# Mutating an antibody Fv against CobU

The starting design is an antibody Fv that sits on a mostly helical face of CobU, a bifunctional adenosylcobalamin biosynthesis protein from Bacillaceae. The target sequence may be just one domain of it. Nothing here is measured: the structures are modelled, and every effect on binding comes from how a structure predictor rates the interface.

Target: MTWVNSYDELLASPVNTMNGTVIIYGIEAVIQSFMNDDDPRKSFYKWLDQWLNWEKETAQSKLVLIGVDVGKGVVPIEKEKRNYRDLVGWCYQDVVKEATRVDIIWYGLNQQLK

Starting design: VH: EVQLVESGGGLVQPGKSLKLSCEASGFTDNNYDSHWVRQAPGRGLESVAYINYSGDTQKYADAVKGRFTVSRDNAKNLLFLQMNILKSEDTAMYYCARKERFIIYWGQGTMVTVSS VL: DIQMTQSPSSLPASLGDRVTINCQASQDIGYLVNWYQQKPGKAPKLLIYYADDRKDGVPSRFSGSGSGRDSSFTISSLESEDIGSYYCQQAKSGFFTFGPGTKLEIK

The predicted pose of the binder on its target:
Amino acid sequence: MTWVNSYDELLASPVNTMNGTVIIYGIEAVIQSFMNDDDPRKSFYKWLDQWLNWEKETAQSKLVLIGVDVGKGVVPIEKEKRNYRDLVGWCYQDVVKEATRVDIIWYGLNQQLK
Amino acid sequence: EVQLVESGGGLVQPGKSLKLSCEASGFTDNNYDSHWVRQAPGRGLESVAYINYSGDTQKYADAVKGRFTVSRDNAKNLLFLQMNILKSEDTAMYYCARKERFIIYWGQGTMVTVSS
Amino acid sequence: DIQMTQSPSSLPASLGDRVTINCQASQDIGYLVNWYQQKPGKAPKLLIYYADDRKDGVPSRFSGSGSGRDSSFTISSLESEDIGSYYCQQAKSGFFTFGPGTKLEIK
């Protein structure tokens, strides 16, 4: 099992020798790293696509993505903060479309949405 | 530098078999899915077969299921299409294709003609 | 299988025209649509991948857009060498499927 904290290290793509369960924590930080791209949502989708292909092609692999709800805990300063919140929302929708299972954690309780 | 070269096409009678090969060179990563795509004269592009890198998963067009078999030899960078019980409607240019990250590379094709 | 439709099937146009070809997938494919140009007797040539990424060496007059089920391909100013057939292709599944093609002709 491999645990990646995106606030500490941004993995651009799967490493060829990775197998088993890979947990990527802080996908909102991955999204933030694309904020200066011409099309940040598409940049994130490309990042996601590489990991989805790794999970499909690597035997006994499992990808787990963990992100926080930035719409509640972030103090907005100006337009850039609002743009980031919107982008995270759109990117989360893209993750949900591709995921086989989605859970939301609320007050320590798990609610399976997919 | 990246190159895909198909071979094994030719004129063959209905009901007979033919095996196509595709040799890949110049690729930097060998973990790619591979495809056979055909085009009948004057017609559009039609996927025939798909095989993932490990060979664990294959998919086929309905028109060729049970007659065609895709396989690969990763040590030799070869992709194969075994075509059995050939029919006149299998007459087409056969391309191999390979996806490297986001780019799909194509060979120049090998012609298969099924005629009496 | 993911079915791809494409319109129009035939497109007569004049040099300098802006031309647009539309493609629709039977299900959501995200950005995973490619566009090809094919000349008679030649292999398909990839022009656009990932909905709107232009392959290196492809002229800037070629562009793509779209996501989900709907995508489009545009030539901003038609040139004589642009004559040929154009295909959209989904790359969401391992088993590719193609649109039926659009034959672009100078009228």

Residues are numbered sequentially along each chain, with HC for the heavy chain and LC for the light chain.

The LC makes most of the initial contacts. LC Tyr31, Leu32 and Tyr50 gather around target Tyr45, while LC Asp52 and Asp53 face the lysines on the same helix. LC Asp28 and Lys92 form salt bridges with target Lys97 and Glu98, respectively. From the HC, Arg101 and Phe102 reach target Gln50, and Asp33 lies near target Glu57. Each design is compared with the baseline, meaning the best design up to that point.

## LC G30L

LC Gly30, in CDR-L1, only grazes target Tyr45. With leucine there, predicted binding is weaker, and the baseline stays. The variant has no reliable pose, so its contacts cannot tell us why.

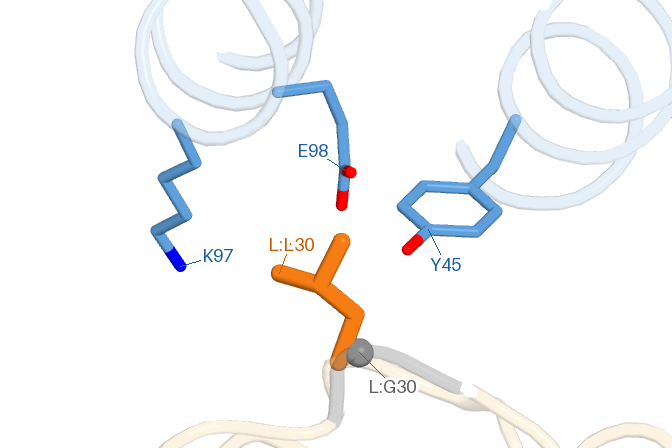
LC G30L is overlaid on the earlier pose near target Tyr45, Lys97 and Glu98, with the old side chain gray, the new one orange and target residues blue. These views use one predicted model apiece and draw its polar contacts as dashes; the discussion ignores those that don't recur across predictions.

## LC G30F

The same glycine, with its marginal contact to target Tyr45, now becomes phenylalanine. Predicted binding is much stronger, and this design becomes the baseline.

The ring lies against target Tyr45, Asp94, Lys97 and Glu98, spanning two helices. Since leucine did not help, greasy bulk alone seems insufficient. A flat aromatic ring probably fits better between the tyrosine and the carbon portions of the charged side chains.

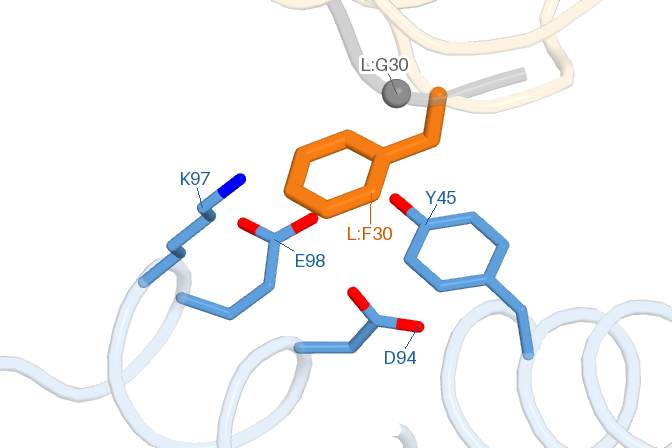
LC G30F is shown with target Tyr45, Asp94, Lys97 and Glu98.

## LC S93D

LC Ser93, in CDR-L3, has no lasting contact with the target. Aspartate leaves predicted binding essentially unchanged and is not kept. It makes no steady contact either, so the added charge likely has nothing to act on.

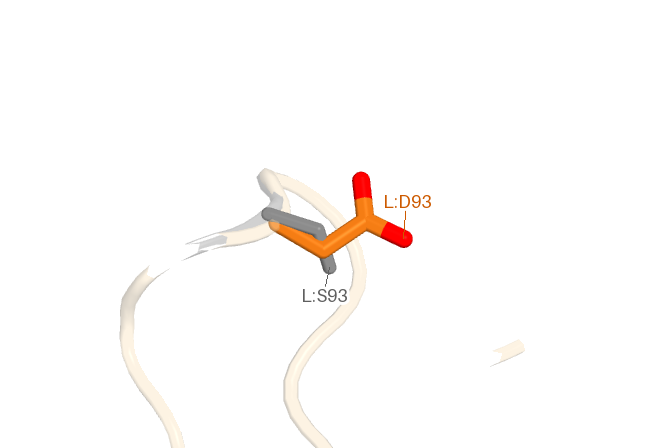
LC S93D is shown with no target residue close enough to draw.

## HC D29L

HC Asp29, in CDR-H1, just brushes target Asn16. Leucine here is expected to reduce affinity, so it is dropped.

The leucine finds no partner, and contacts shift elsewhere. HC Arg101 gains bonds to target Asp49 and Asn53, but HC Phe102 leaves target Lys46 and Gln50, and LC Tyr50 stops resting against target Lys42. The cost may come from this rearrangement, though its cause is unclear.

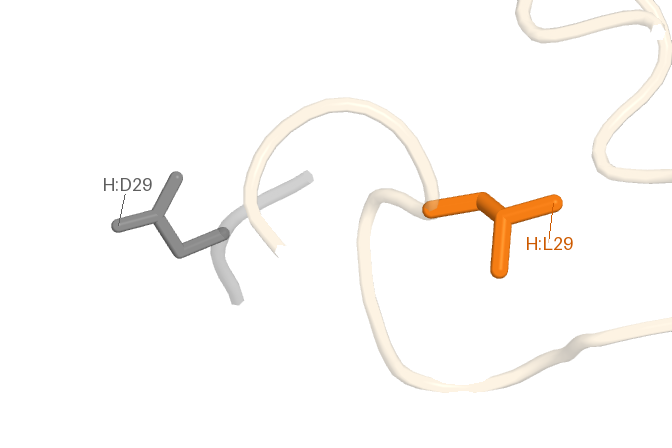
HC D29L is shown with the old binder overlaid on the new pose and no target residue within drawing range.

## LC Y50G

LC Tyr50, in CDR-L2, lies along target Lys42, Tyr45 and Lys46. It hydrogen-bonds to target Asp49 and, through its backbone, to target Lys42. Cutting it back to glycine makes predicted binding far weaker, and the tyrosine stays.

The model can no longer place the binder with confidence. Losing the ring presumably hollows out the middle of the interface, and glycine may also loosen the loop.

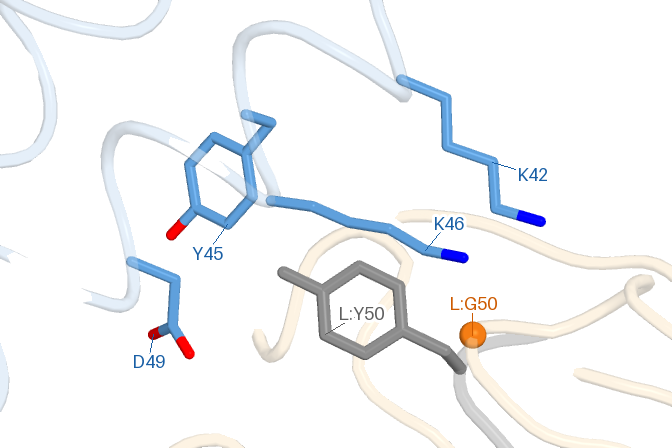
LC Y50G is shown with target Lys42, Tyr45, Lys46 and Asp49.

## HC N30D/D56S

Neither HC Asn30 in CDR-H1 nor HC Asp56 in CDR-H2 steadily touches the baseline's target surface. With both mutated, predicted binding is about the same, and neither mutation is carried forward. The new residues also stay clear of the target. Nearby, HC Asn52 picks up contact with target Glu57, to no evident benefit.

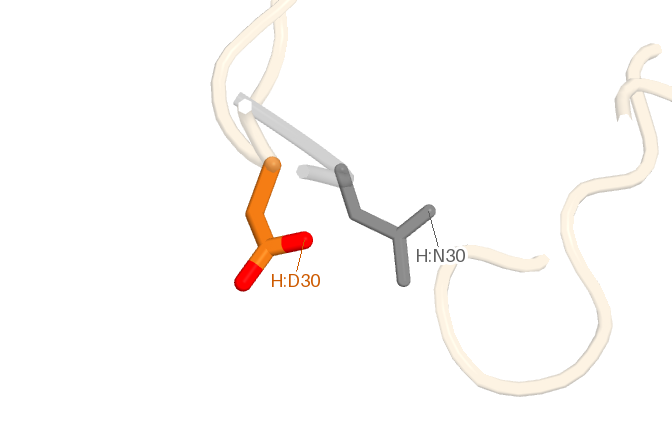
HC N30D is shown without target residues, as none is near enough.

## LC Y31R/D52F

LC Tyr31 rests against target Lys42 and Tyr45. LC Asp52 forms a salt bridge with that lysine, although it also lies close to the like-charged target Asp39. Together, the two mutations are expected to reduce affinity sharply, and both are discarded.

No dependable pose emerges. The pair brings a positive charge toward target Arg41 and Lys42 while removing a ring and a compensating acid. That is a plausible mismatch, but the two effects cannot be separated.

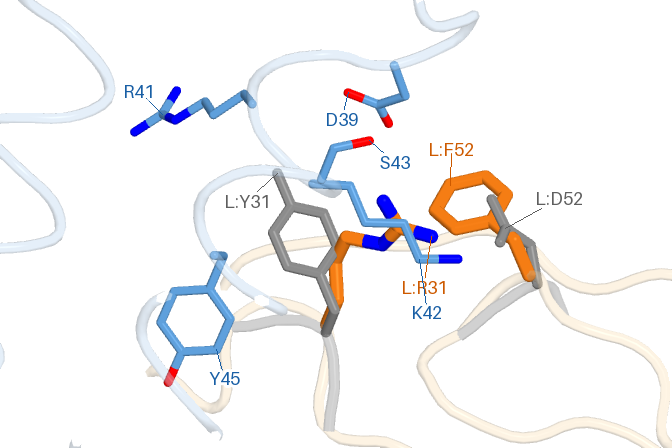
LC Y31R/D52F is overlaid on the earlier pose beside target Asp39, Arg41, Lys42, Ser43 and Tyr45.

## LC D53G

LC Asp53, in CDR-L2, forms salt bridges with target Lys42 and Lys46. Predicted binding is greatly reduced with glycine, so the aspartate is retained. The variant's placement is uncertain, but the likely explanation is that this basic patch needs an opposing charge. Extra backbone flexibility could contribute.

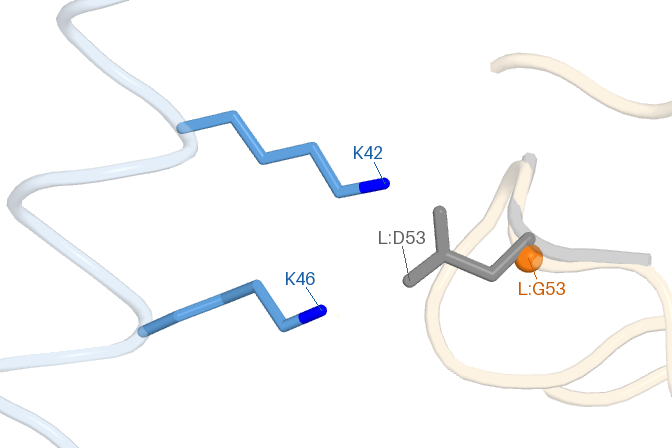
LC D53G is overlaid on the earlier pose with target Lys42 and Lys46.

## HC D33Q

HC Asp33, in CDR-H1, holds its negative charge close to target Glu57. Glutamine is expected to enhance affinity, and it joins LC Phe30 in the baseline.

HC Gln33 lies against the glutamate and hydrogen-bonds to it. HC Tyr50 also gains a hydrogen bond to target Glu57, HC Asn52 bonds to the backbone of target Lys56, and HC Asn30 meets target Asn16. Replacing a repelling acid with a neutral donor probably lets the HC loops settle around the glutamate.

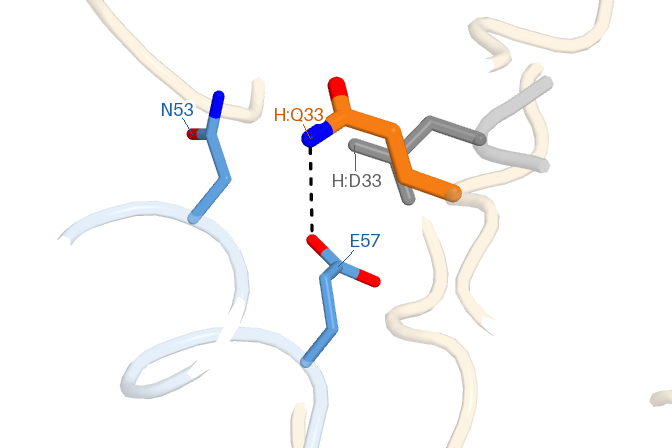
HC D33Q is shown with target Asn53 and Glu57.

## HC D56W

In this baseline, HC Asp56 lightly touches target Ala59. Predicted binding is weaker with tryptophan, which is not kept.

The indole makes no steady contact. HC Asn52 trades its bond to the backbone of target Lys56 for one to target Glu57, while HC Asn30 and Gln33 lose packing against the target. Serine was tolerated here in the earlier pair, so the trouble may be bulk disturbing the neighbors.

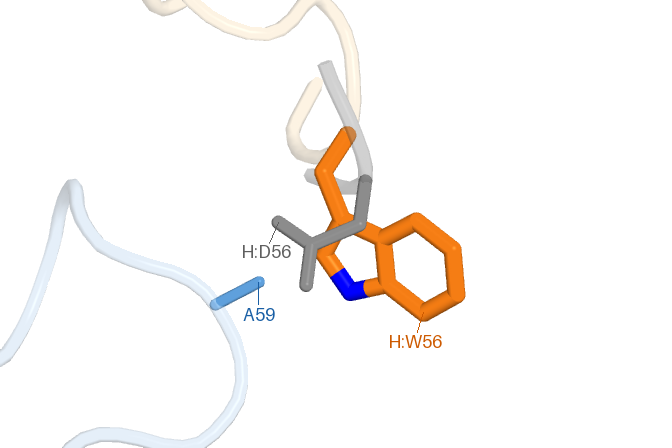
HC D56W is shown with target Ala59.

## HC N52S

HC Asn52, in CDR-H2, hydrogen-bonds to the backbone of target Lys56 and leans on target Glu57. Serine gives no appreciable change in predicted binding, so the baseline stands.

The serine still touches the glutamate, but the backbone bond disappears, as does the bond from HC Arg101 to target Gln50. Neither appears essential in this setting.

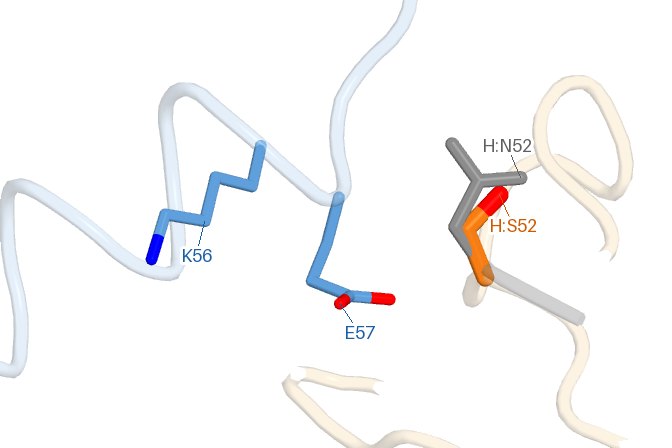
HC N52S is shown with target Lys56 and Glu57.

## HC Y53I/R101L

HC Tyr53, in CDR-H2, contacts target Glu57 and bonds to it through its own backbone. HC Arg101, in CDR-H3, hydrogen-bonds to target Gln50. Predicted binding is reduced for the double mutant, and it is set aside.

Isoleucine preserves both kinds of contact, while leucine touches the glutamine but cannot hydrogen-bond with its side chain. HC Asn30 and Asn52 also lose target contacts. The polar network seems to loosen, though either mutation could be responsible.

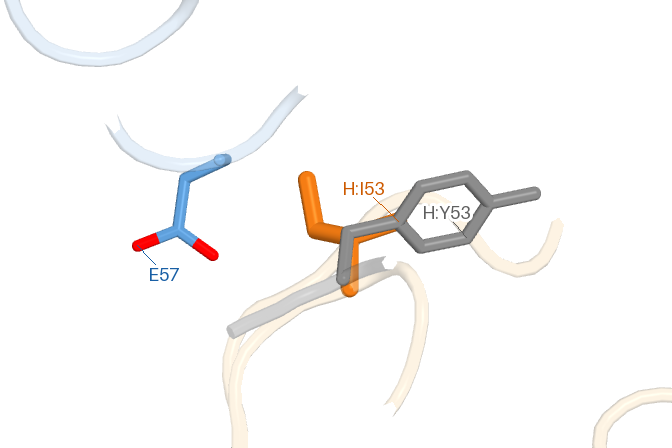
HC Y53I is shown with target Glu57.

## HC D29S/LC Y31W

HC Asp29 is at the fringe of target Asn16, and LC Tyr31 sits against target Lys42 and Tyr45. With serine and tryptophan in their places, predicted binding is improved, and both enter the baseline.

The serine has no steady partner, whereas the tryptophan keeps the tyrosine's contacts and adds target Arg41. LC Tyr50 now bonds to the backbone of target Lys42 and Lys46, giving up the bond from its own backbone, and LC Asp53 loses its bridge to target Lys42. A broader ring against basic side chains is an appealing explanation, but neither mutation was tried alone.

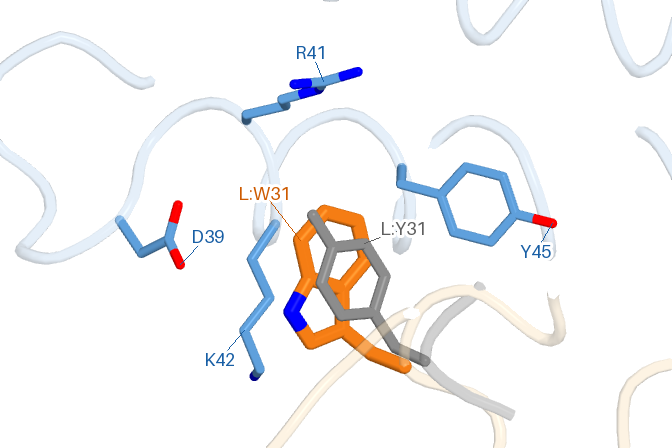
LC Y31W is shown with target Asp39, Arg41, Lys42 and Tyr45.

## HC N52K/S54M

HC Asn52 contacts target Lys56 and Glu57. HC Ser54 shares a backbone-to-backbone hydrogen bond with target Glu57 and sits against target Ala59. Predicted binding becomes much weaker with this pair, leaving the baseline as it was.

Lysine keeps the asparagine's contacts but forms no salt bridge with the glutamate. Methionine loses the backbone bond and only skims the target, and HC Tyr53 no longer packs against target Glu57. Long side chains may crowd this close approach, although the blame cannot be assigned to either one.

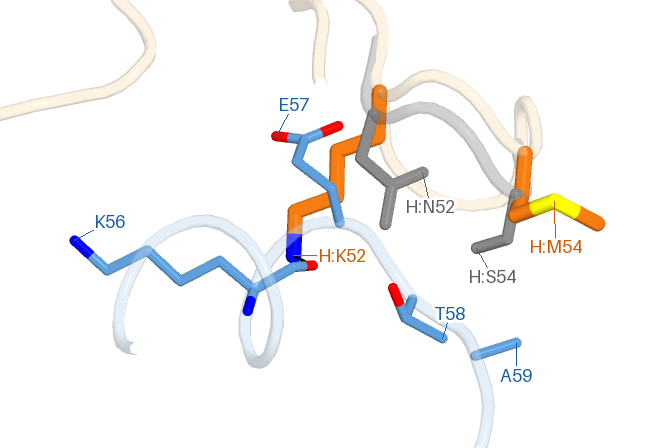
HC N52K/S54M is shown with target Lys56, Glu57, Thr58 and Ala59.

## LC L32R

LC Leu32, in CDR-L1, nestles against target Tyr45 and Asp49. Arginine here is expected to reduce affinity, and the leucine stays.

The arginine hydrogen-bonds to target Tyr45 and forms salt bridges with target Asp49 and Glu98. However, LC Phe30 loses contact with target Glu98, and LC Tyr50 with target Tyr45. Disturbed aromatic packing, plus the cost of stripping water from a charge, probably outweighs the new bonds.

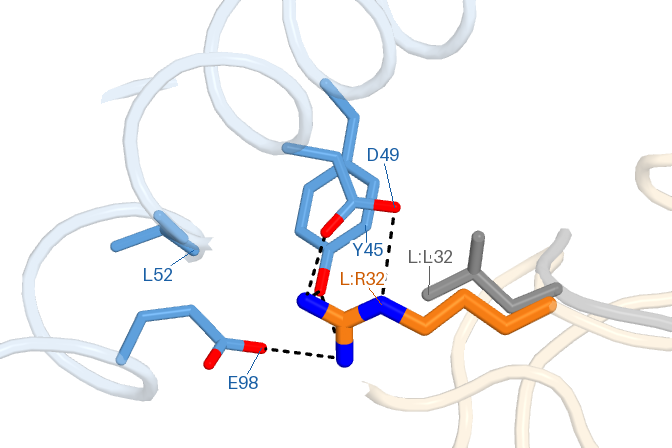
LC L32R is shown with target Tyr45, Asp49, Leu52 and Glu98.

## The resulting design

The best design carries HC D29S/D33Q and LC G30F/Y31W. Its predicted binding is much stronger than that of the start, and its interface is modelled with confidence.

Final design: VH: EVQLVESGGGLVQPGKSLKLSCEASGFTSNNYQSHWVRQAPGRGLESVAYINYSGDTQKYADAVKGRFTVSRDNAKNLLFLQMNILKSEDTAMYYCARKERFIIYWGQGTMVTVSS VL: DIQMTQSPSSLPASLGDRVTINCQASQDIFWLVNWYQQKPGKAPKLLIYYADDRKDGVPSRFSGSGSGRDSSFTISSLESEDIGSYYCQQAKSGFFTFGPGTKLEIK

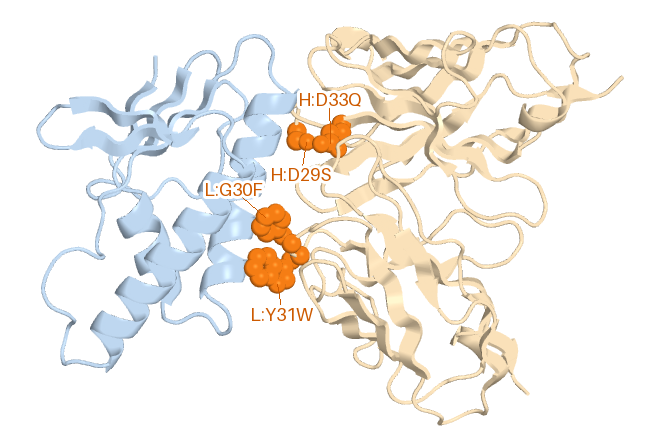
The whole complex is shown with the target pale blue, the binder pale orange and the side chains that differ from the start as orange spheres.

## What this target wants

The predictions favor an aromatic cluster around target Tyr45: phenylalanine at LC 30 and tyrosine at LC 50, with a compact leucine at LC 32. Tryptophan suits LC 31, though its support comes from a double mutant. Target Lys42 and Lys46 are best met by acids, with clearer evidence for LC Asp53 than for LC Asp52.

Around target Glu57, the predictions favor a neutral hydrogen-bond donor at HC 33 and small polar residues at HC 52 and 54. HC Arg101 and Phe102 cover target Gln50, and LC Lys92 pairs with target Glu98, although none of these was mutated alone.

Avoid an acid facing target Glu57, glycine in place of the CDR-L2 anchors, and arginine within the aromatic cluster, even where it adds salt bridges. Large hydrophobic residues at the fringe positions HC 29 and 56 find no partner and weaken predicted binding.